# Mutations in a minibinder designed against an HTH hxlR-type protein

The target was an HTH hxlR-type domain-containing protein from Flavobacteriaceae.

Target sequence: MKELLEKKACESKLGAIDDALYAIGGKWKLKIIIALKEGNKRFNELQRALDISARMLSRELKDLELNGFVERKVYTDTPVIIEYELTDYSNSLSDILEALSSWGIKHRKKLIEERS

Starting binder sequence: MSIEELLVERLRLTAEAVDKAYDEFFATDEDDEGEEPAVANLTRAFNAHDAVWDAYEEYKKEQQ

Predicted complex (target, then binder):
């Protein structure tokens, strides 16, 4: 009984992690979200901030929009402005971003100390 | 037509091109062979709009 419950819990966690990585995995998605936390940005502003190719940025933004984290805003007052904006749903990632950043800092420190 | 009116009109026209390219790109699936040309077209449209935007902002700063 206990062993079966532990196996089901492990399989459930793998499925949950797969879902998370499908939505926000990869090199760029979380970095784009971090850049947009500073405020709305135009496409080429994101390119420069992240040093990301236009091809990759286009694909990453499409995925982020489809998953509900980013919204493309077109302001048709004069002049016309096209910006990207975080949705309220993107706030659900705040704990993940904090945990990942904290862990990344600790991990880098560990690697540096092992190489000194 | 004034310089400002020309730049605003160009911003509107290039924004329309972005919208069209965006709709075409958004309609593709990630495995679709049409995605690559749609990405290229969208990239060109963004670059054109952004270049006009930079010119517009510089013009407006000079008017202050």
């Amino acid at each position: 009984m206990k062993e079966l419950l532990e196996k089901k819990a492990c399989e459930s966690k793998l499925g949950a992690i797969d879902d998370a990585l499908y939505a926000i995995g990869g090199k760029w998605k979380l970095k784009i979200i971090i850049a947009l936390k500073e405020g709305n940005k135009r496409f080429n502003e994101l390119q420069r901030a992240l040093d990301i190719s236009a091809r990759m940025l286009s694909r990453e933004l499409k995925d982020l929009e489809l998953n509900g984290f980013v919204e493309r805003k077109v302001y048709t007052d004069t002049p016309v402005i096209i910006e990207y904006e975080l949705t309220d749903y993107s706030n659900s990632l705040s704990d993940i971003l904090e945990a990942l950043s904290s862990w990344g800092i600790k991990h880098r420190k560990k690697l540096i100390e092992e190489r000194s | 037509m004034s310089i400002e009116e020309l730049l605003v009109e160009r911003l509107r026209l290039t924004a329309e091109a972005v919208d069209k390219a965006y709709d075409e790109f958004f309609a593709t699936d990630e495995d679709d062979e049409g995605e690559e040309p749609a990405v290229a077209n969208l990239t060109r449209a963004f670059n054109a709009h952004d270049a006009v935007w930079d010119a517009y902002e510089e013009y407006k700063k000079e008017q202050q």

Every structure and binding outcome below was predicted computationally, and nothing was measured.

## 1. V to R at position 18

In the binder's first helix, V18 rested against I82 on a target strand. Mutated to arginine, the design underperformed the starting sequence in silico by a wide margin. No reliable bound arrangement was predicted, so its contacts could not be assessed. A long, charged side chain probably fitted poorly against this hydrophobic spot.

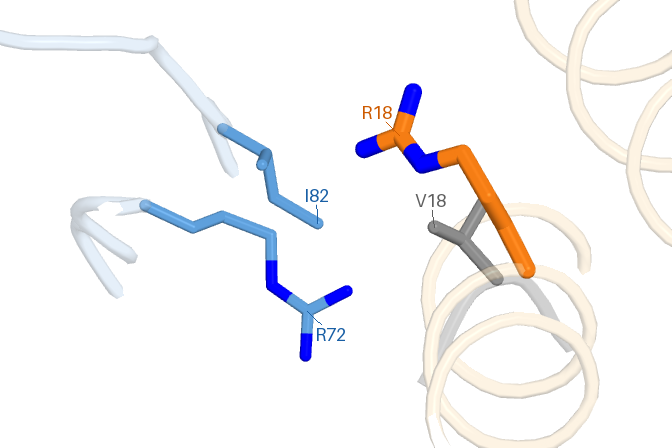
V to R at position 18 near target R72 and I82, with the old side chain in gray, the new one in orange and target residues in blue. These views use one predicted model apiece and draw its polar contacts as dashes; some don't hold up in repeat predictions, and the text doesn't count them.

## 2. F to M at position 26

F26, late in the first helix, lay against target K62 and L66. The methionine variant outperformed the starting design in silico and became the incumbent. M26 touched K62 but not L66. Elsewhere, binder V39 gained contact with target R59, while binder F46 lost target Y84 and binder N47 lost its hydrogen bond to target N44. The flexible methionine may have settled more easily against K62, although these mixed changes did not clearly explain the gain.

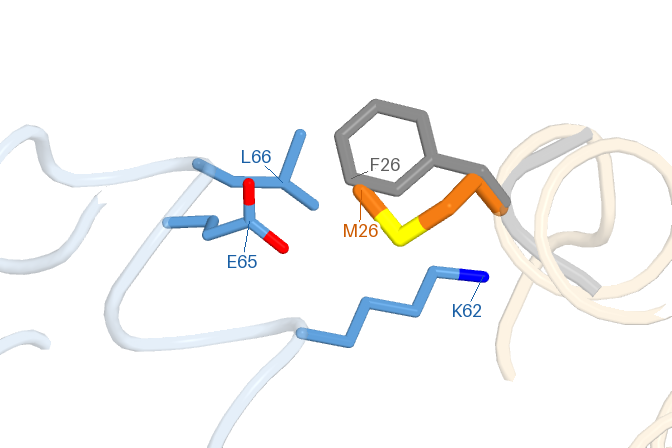
F to M at position 26, with target K62, E65 and L66.

## 3. F to L at position 25

The neighboring F25 spanned S58, R59 and K62 on a target helix and formed a backbone hydrogen bond with K62. With leucine there, the variant fell far below the incumbent in silico. L25 retained the K62 interactions but reached neither S58 nor R59, although binder A15 picked up target I82. Hydrophobicity alone seemed insufficient without the breadth of a ring.

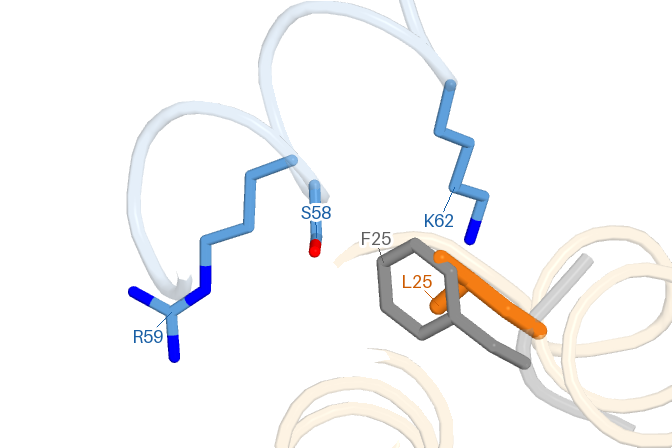
F to L at position 25, with target S58, R59 and K62.

## 4. E to K at position 35

E35, in the binder's second helix, formed a salt bridge with target R59. Reversing its charge produced a variant that severely underperformed in silico. The complex could not be modelled with confidence. Lysine would plausibly replace attraction with repulsion beside this basic stretch of the target.

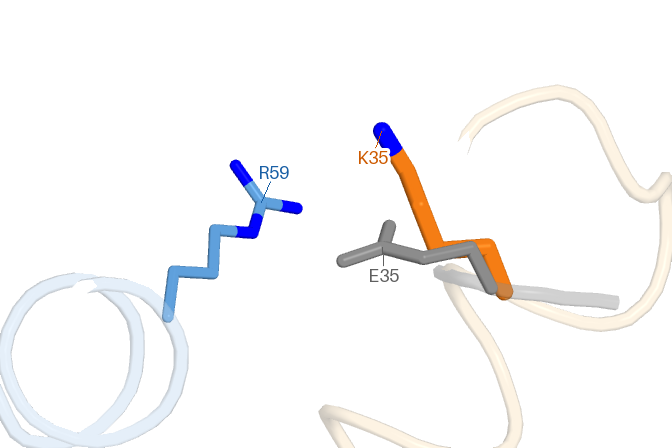
E to K at position 35, with target R59.

## 5. T to V at position 28

In the loop between the binder's helices, T28 hydrogen bonded to target K62 through both backbone and side chain. The valine variant performed on a par with the incumbent and was not retained. Only the backbone bond remained, suggesting that the threonine hydroxyl contributed little.

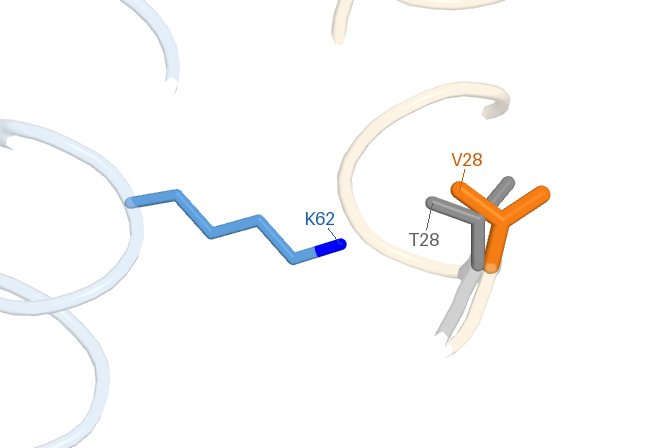
T to V at position 28, with target K62.

## 6. L to K at position 11

L11, in the first helix, leaned on P79 in a target loop. Lysine at this position caused marked underperformance in silico. K11 still touched P79, so the contacts did not account for the drop. A charged side chain may have been a poorer partner for the nonpolar proline ring.

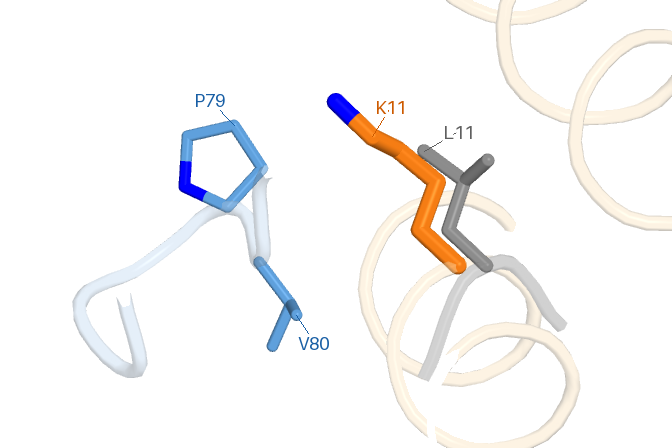
L to K at position 11, with target P79 and V80.

## 7. E to D at position 57

Toward the end of the second helix, E57 paired with target R42 in a salt bridge. Shortening it to aspartate made no appreciable difference in silico, and the incumbent stood. D57 preserved the bridge, so either acid apparently had enough reach.

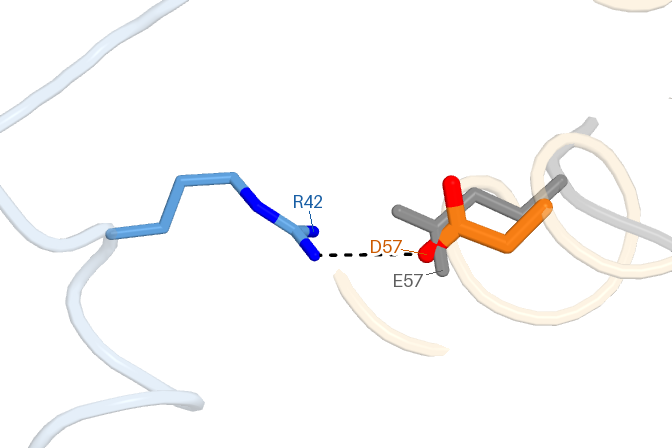
E to D at position 57, with target R42.

## 8. F to V at position 25

This mutation put a small, branched side chain in place of the ring that covered target S58, R59 and K62. The variant underperformed heavily in silico. V25 held on to K62 alone, and the interface shifted around it. Gains included a salt bridge from binder E35 to target K62, while binder V8, M26 and V39 lost their packing against target P79, K62 and R55, respectively. As with leucine, uncovering S58 and R59 was the likely cost.

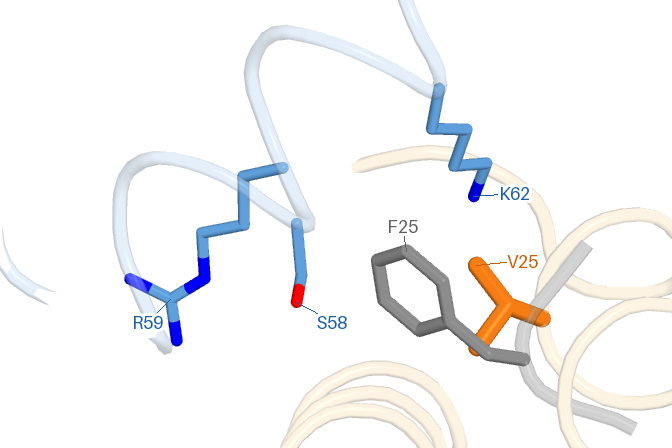
F to V at position 25, with target S58, R59 and K62.

## 9. D to N at position 19

D19, in the first helix, made a salt bridge with R72 on a target strand. Its neutral counterpart, asparagine, outperformed the incumbent in silico and was carried forward alongside M26. N19 engaged R72 through a hydrogen bond instead. Why this helped was not evident from the contacts, though an amide may be easier than a carboxylate to shield from water at an interface.

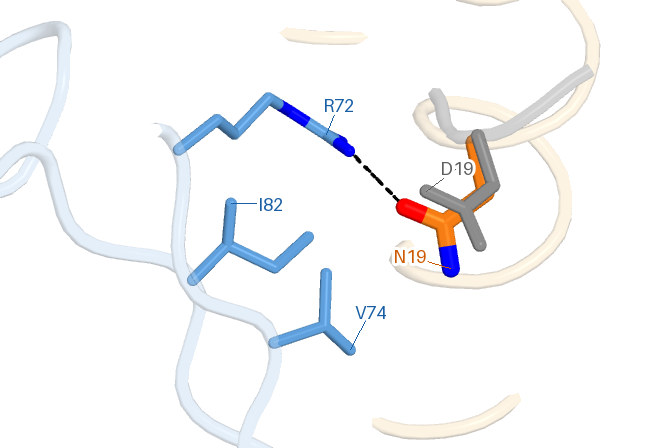
D to N at position 19, with target R72, V74 and I82.

## 10. T to Y at position 43

Binder T43, in the second helix, sat against target A54. The tyrosine variant underperformed in silico. Y43 touched both A54 and target R55, and binder F46 regained target Y84, but binder V39 lost contact with R55. The bulky ring may have displaced existing packing rather than adding to it.

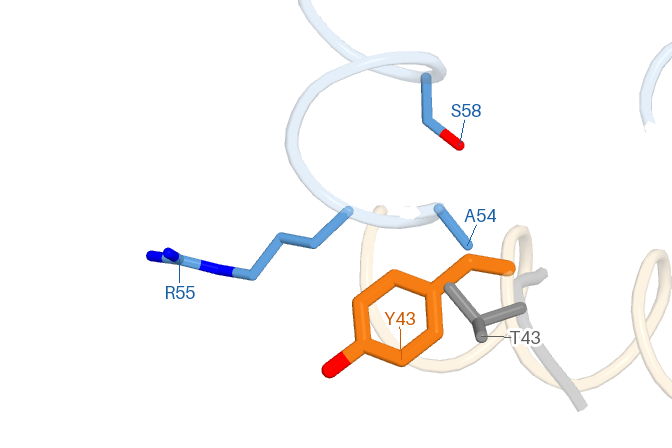
T to Y at position 43, with target A54, R55 and S58.

## 11. R to Q at position 12

R12, in the first helix, lay along V80 in the target loop. With glutamine, the design matched the incumbent in silico without replacing it. Q12 only grazed V80, which suggested that neither close packing nor positive charge was essential here.

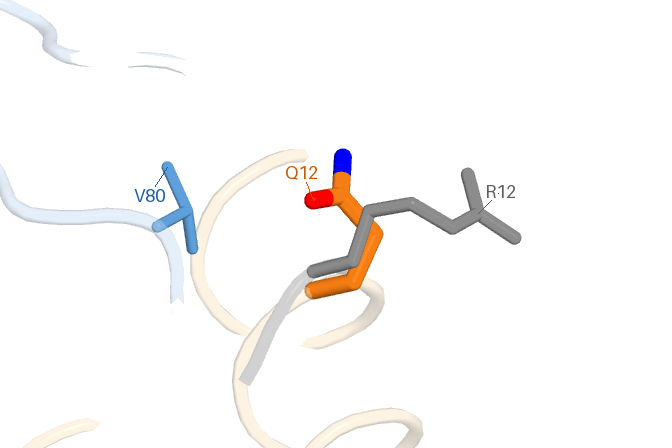
R to Q at position 12, with target V80.

## 12. L to T at position 42

Binder L42, in the second helix, made only marginal contact with target S58. Threonine left the variant underperforming in silico. T42 was similarly peripheral, but binder D50 lost its salt bridge to target R48. New contacts, including a bridge from binder D23 to target R72, evidently did not compensate. Because threonine is smaller and less favorable in helices, it may have disturbed the binder's own packing.

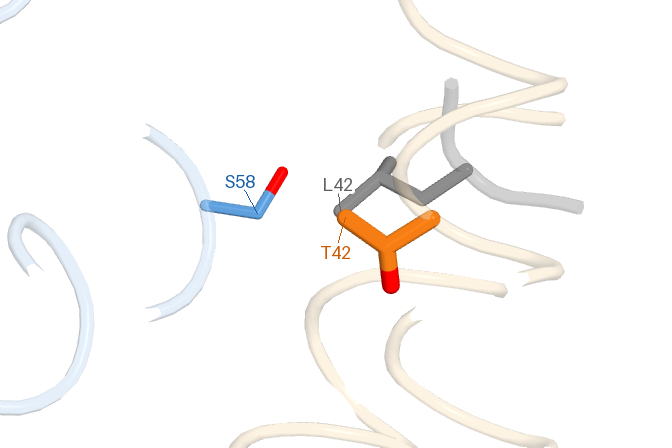
L to T at position 42, with target S58.

## 13. Y to L at position 22

Y22, in the first helix, hydrogen bonded to target E65 and rested on target R72. In silico, the leucine variant underperformed by a large margin. L22 still met R72 but could not bond to E65. Binder D23 gained a bridge to R72, while binder V8 lost target P79 and binder E57 lost target R42. Tyrosine probably suited this site by linking a target helix and strand, though the roles of its ring and hydroxyl were not separated.

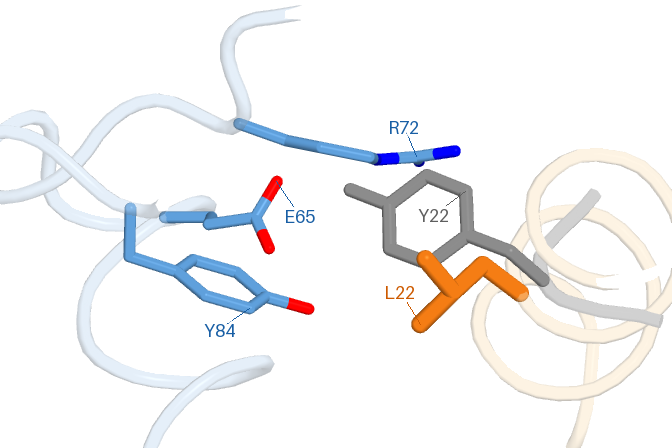
Y to L at position 22, with target E65, R72 and Y84.

## 14. V to I at position 8

Early in the first helix, V8 contacted target T78 and P79. The isoleucine variant was level with the incumbent in silico and was not kept. I8 touched the same residues, so the extra carbon appeared to be tolerated without benefit.

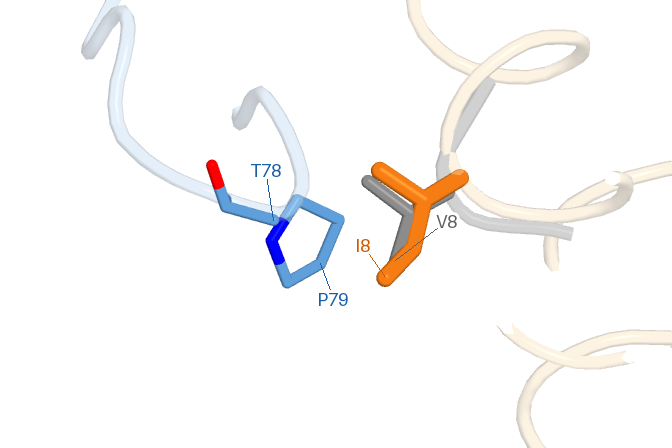
V to I at position 8, with target T78 and P79.

## 15. F to Y at position 25

Here a hydroxyl was added to the ring lying across target S58, R59 and K62. Predicted performance was essentially unchanged, and F25 stayed. Y25 reproduced the packing and the backbone hydrogen bond. Set against the leucine and valine results, this pointed to the aromatic ring as the important feature.

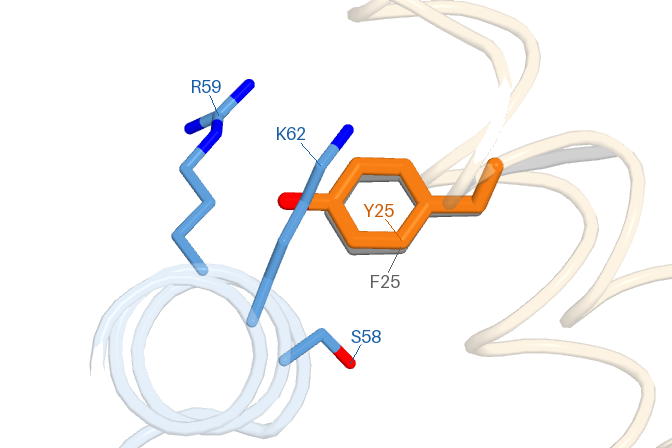
F to Y at position 25, with target S58, R59 and K62.

## 16. F to Y at position 46

In the incumbent, F46 of the second helix packed against target F43. The tyrosine variant outperformed it in silico and took its place. Y46 kept that contact and added hydrogen bonds to target R72 and Y84. Binder N47 recovered its bond to target N44, and binder T43 reached target R55, although binder R44 also came near that like-charged residue. The gain probably arose because the hydroxyl found polar partners while the ring kept its packing.

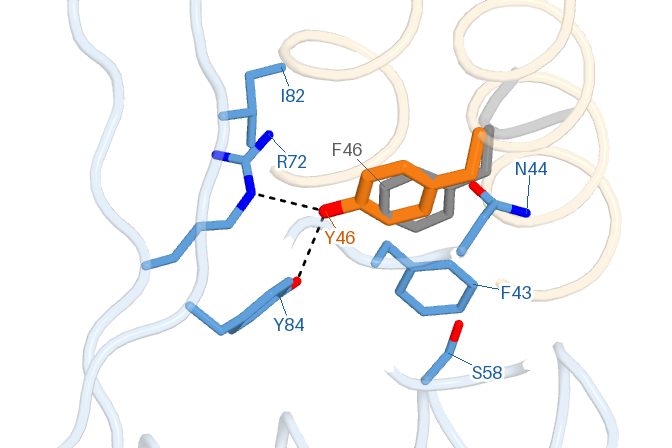
F to Y at position 46, with target F43, N44, S58, R72, I82 and Y84.

## 17. A to E at position 15

A15, in the first helix, fitted against target V80. Glutamate made the design underperform sharply in silico. E15 touched both V80 and I82, but binder V8, R12 and T43 lost contact with target P79, V80 and R55, respectively. A larger, charged group against these hydrophobic residues likely carried a desolvation cost and pushed neighboring contacts apart.

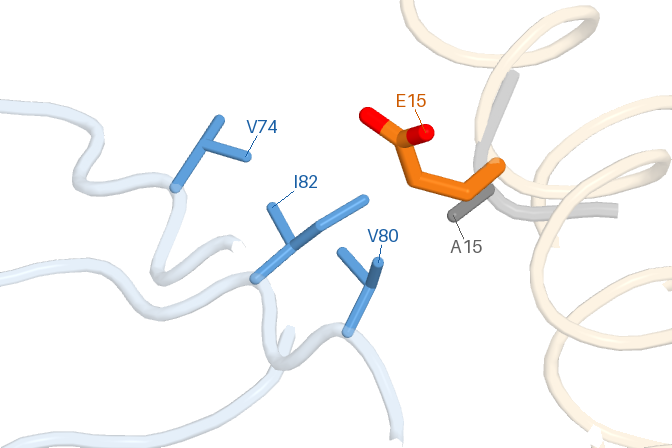
A to E at position 15, with target V74, V80 and I82.

## 18. F to Y at position 25

This mutation was repeated on the incumbent carrying N19, M26 and Y46, where F25 still covered target S58, R59 and K62. The variant again performed comparably in silico and was not adopted. Y25 made the same contacts as F25, suggesting that the hydroxyl had no useful role in either background.

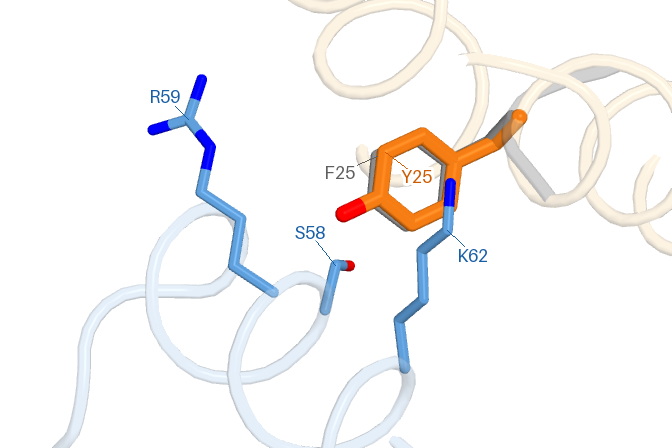
F to Y at position 25, with target S58, R59 and K62.

## The resulting design

The best design was variant 16, which combined F to M at position 26, D to N at position 19 and F to Y at position 46. It far outperformed the starting design in silico, and its interface was predicted with confidence.

Final binder sequence: MSIEELLVERLRLTAEAVNKAYDEFMATDEDDEGEEPAVANLTRAYNAHDAVWDAYEEYKKEQQ

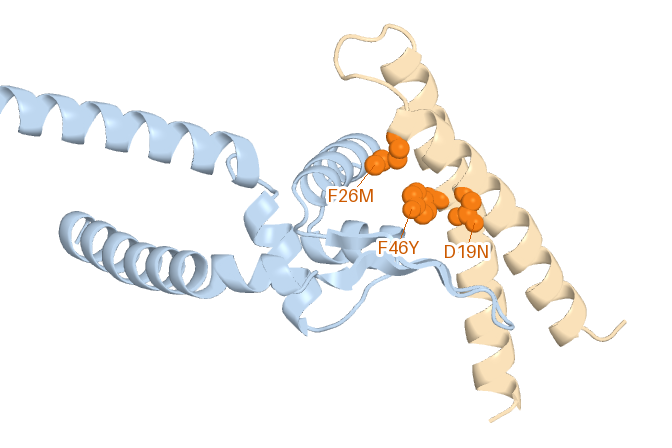
The whole final complex, with the target in pale blue, the binder in pale orange and side chains that differ from the start as orange spheres.

## What the predictions favored

Aromatic residues appeared central to the modelled interface. The predictions favored phenylalanine or tyrosine at binder position 25, across target S58, R59 and K62. They favored tyrosine at position 22, between target E65 and R72, and at position 46, against target F43, R72 and Y84. Methionine was preferred to phenylalanine at position 26, and asparagine to aspartate at position 19.

Opposite the target's hydrophobic P79, V80 and I82, nonpolar binder residues L11, A15 and V18 were favored, and each charged replacement fared far worse. Acidic residues complemented the target's arginines, with binder E35 and E36 facing R59, and D50 and E57 facing R42, although only positions 35 and 57 were varied. Binder positions 8, 12, 28 and 57 tolerated the modest changes tested.

The predictions argued against putting charge on the hydrophobic patch, lysine at binder position 35, smaller aliphatic residues in place of the rings at 22 and 25, threonine at 42, or bulky tyrosine at 43.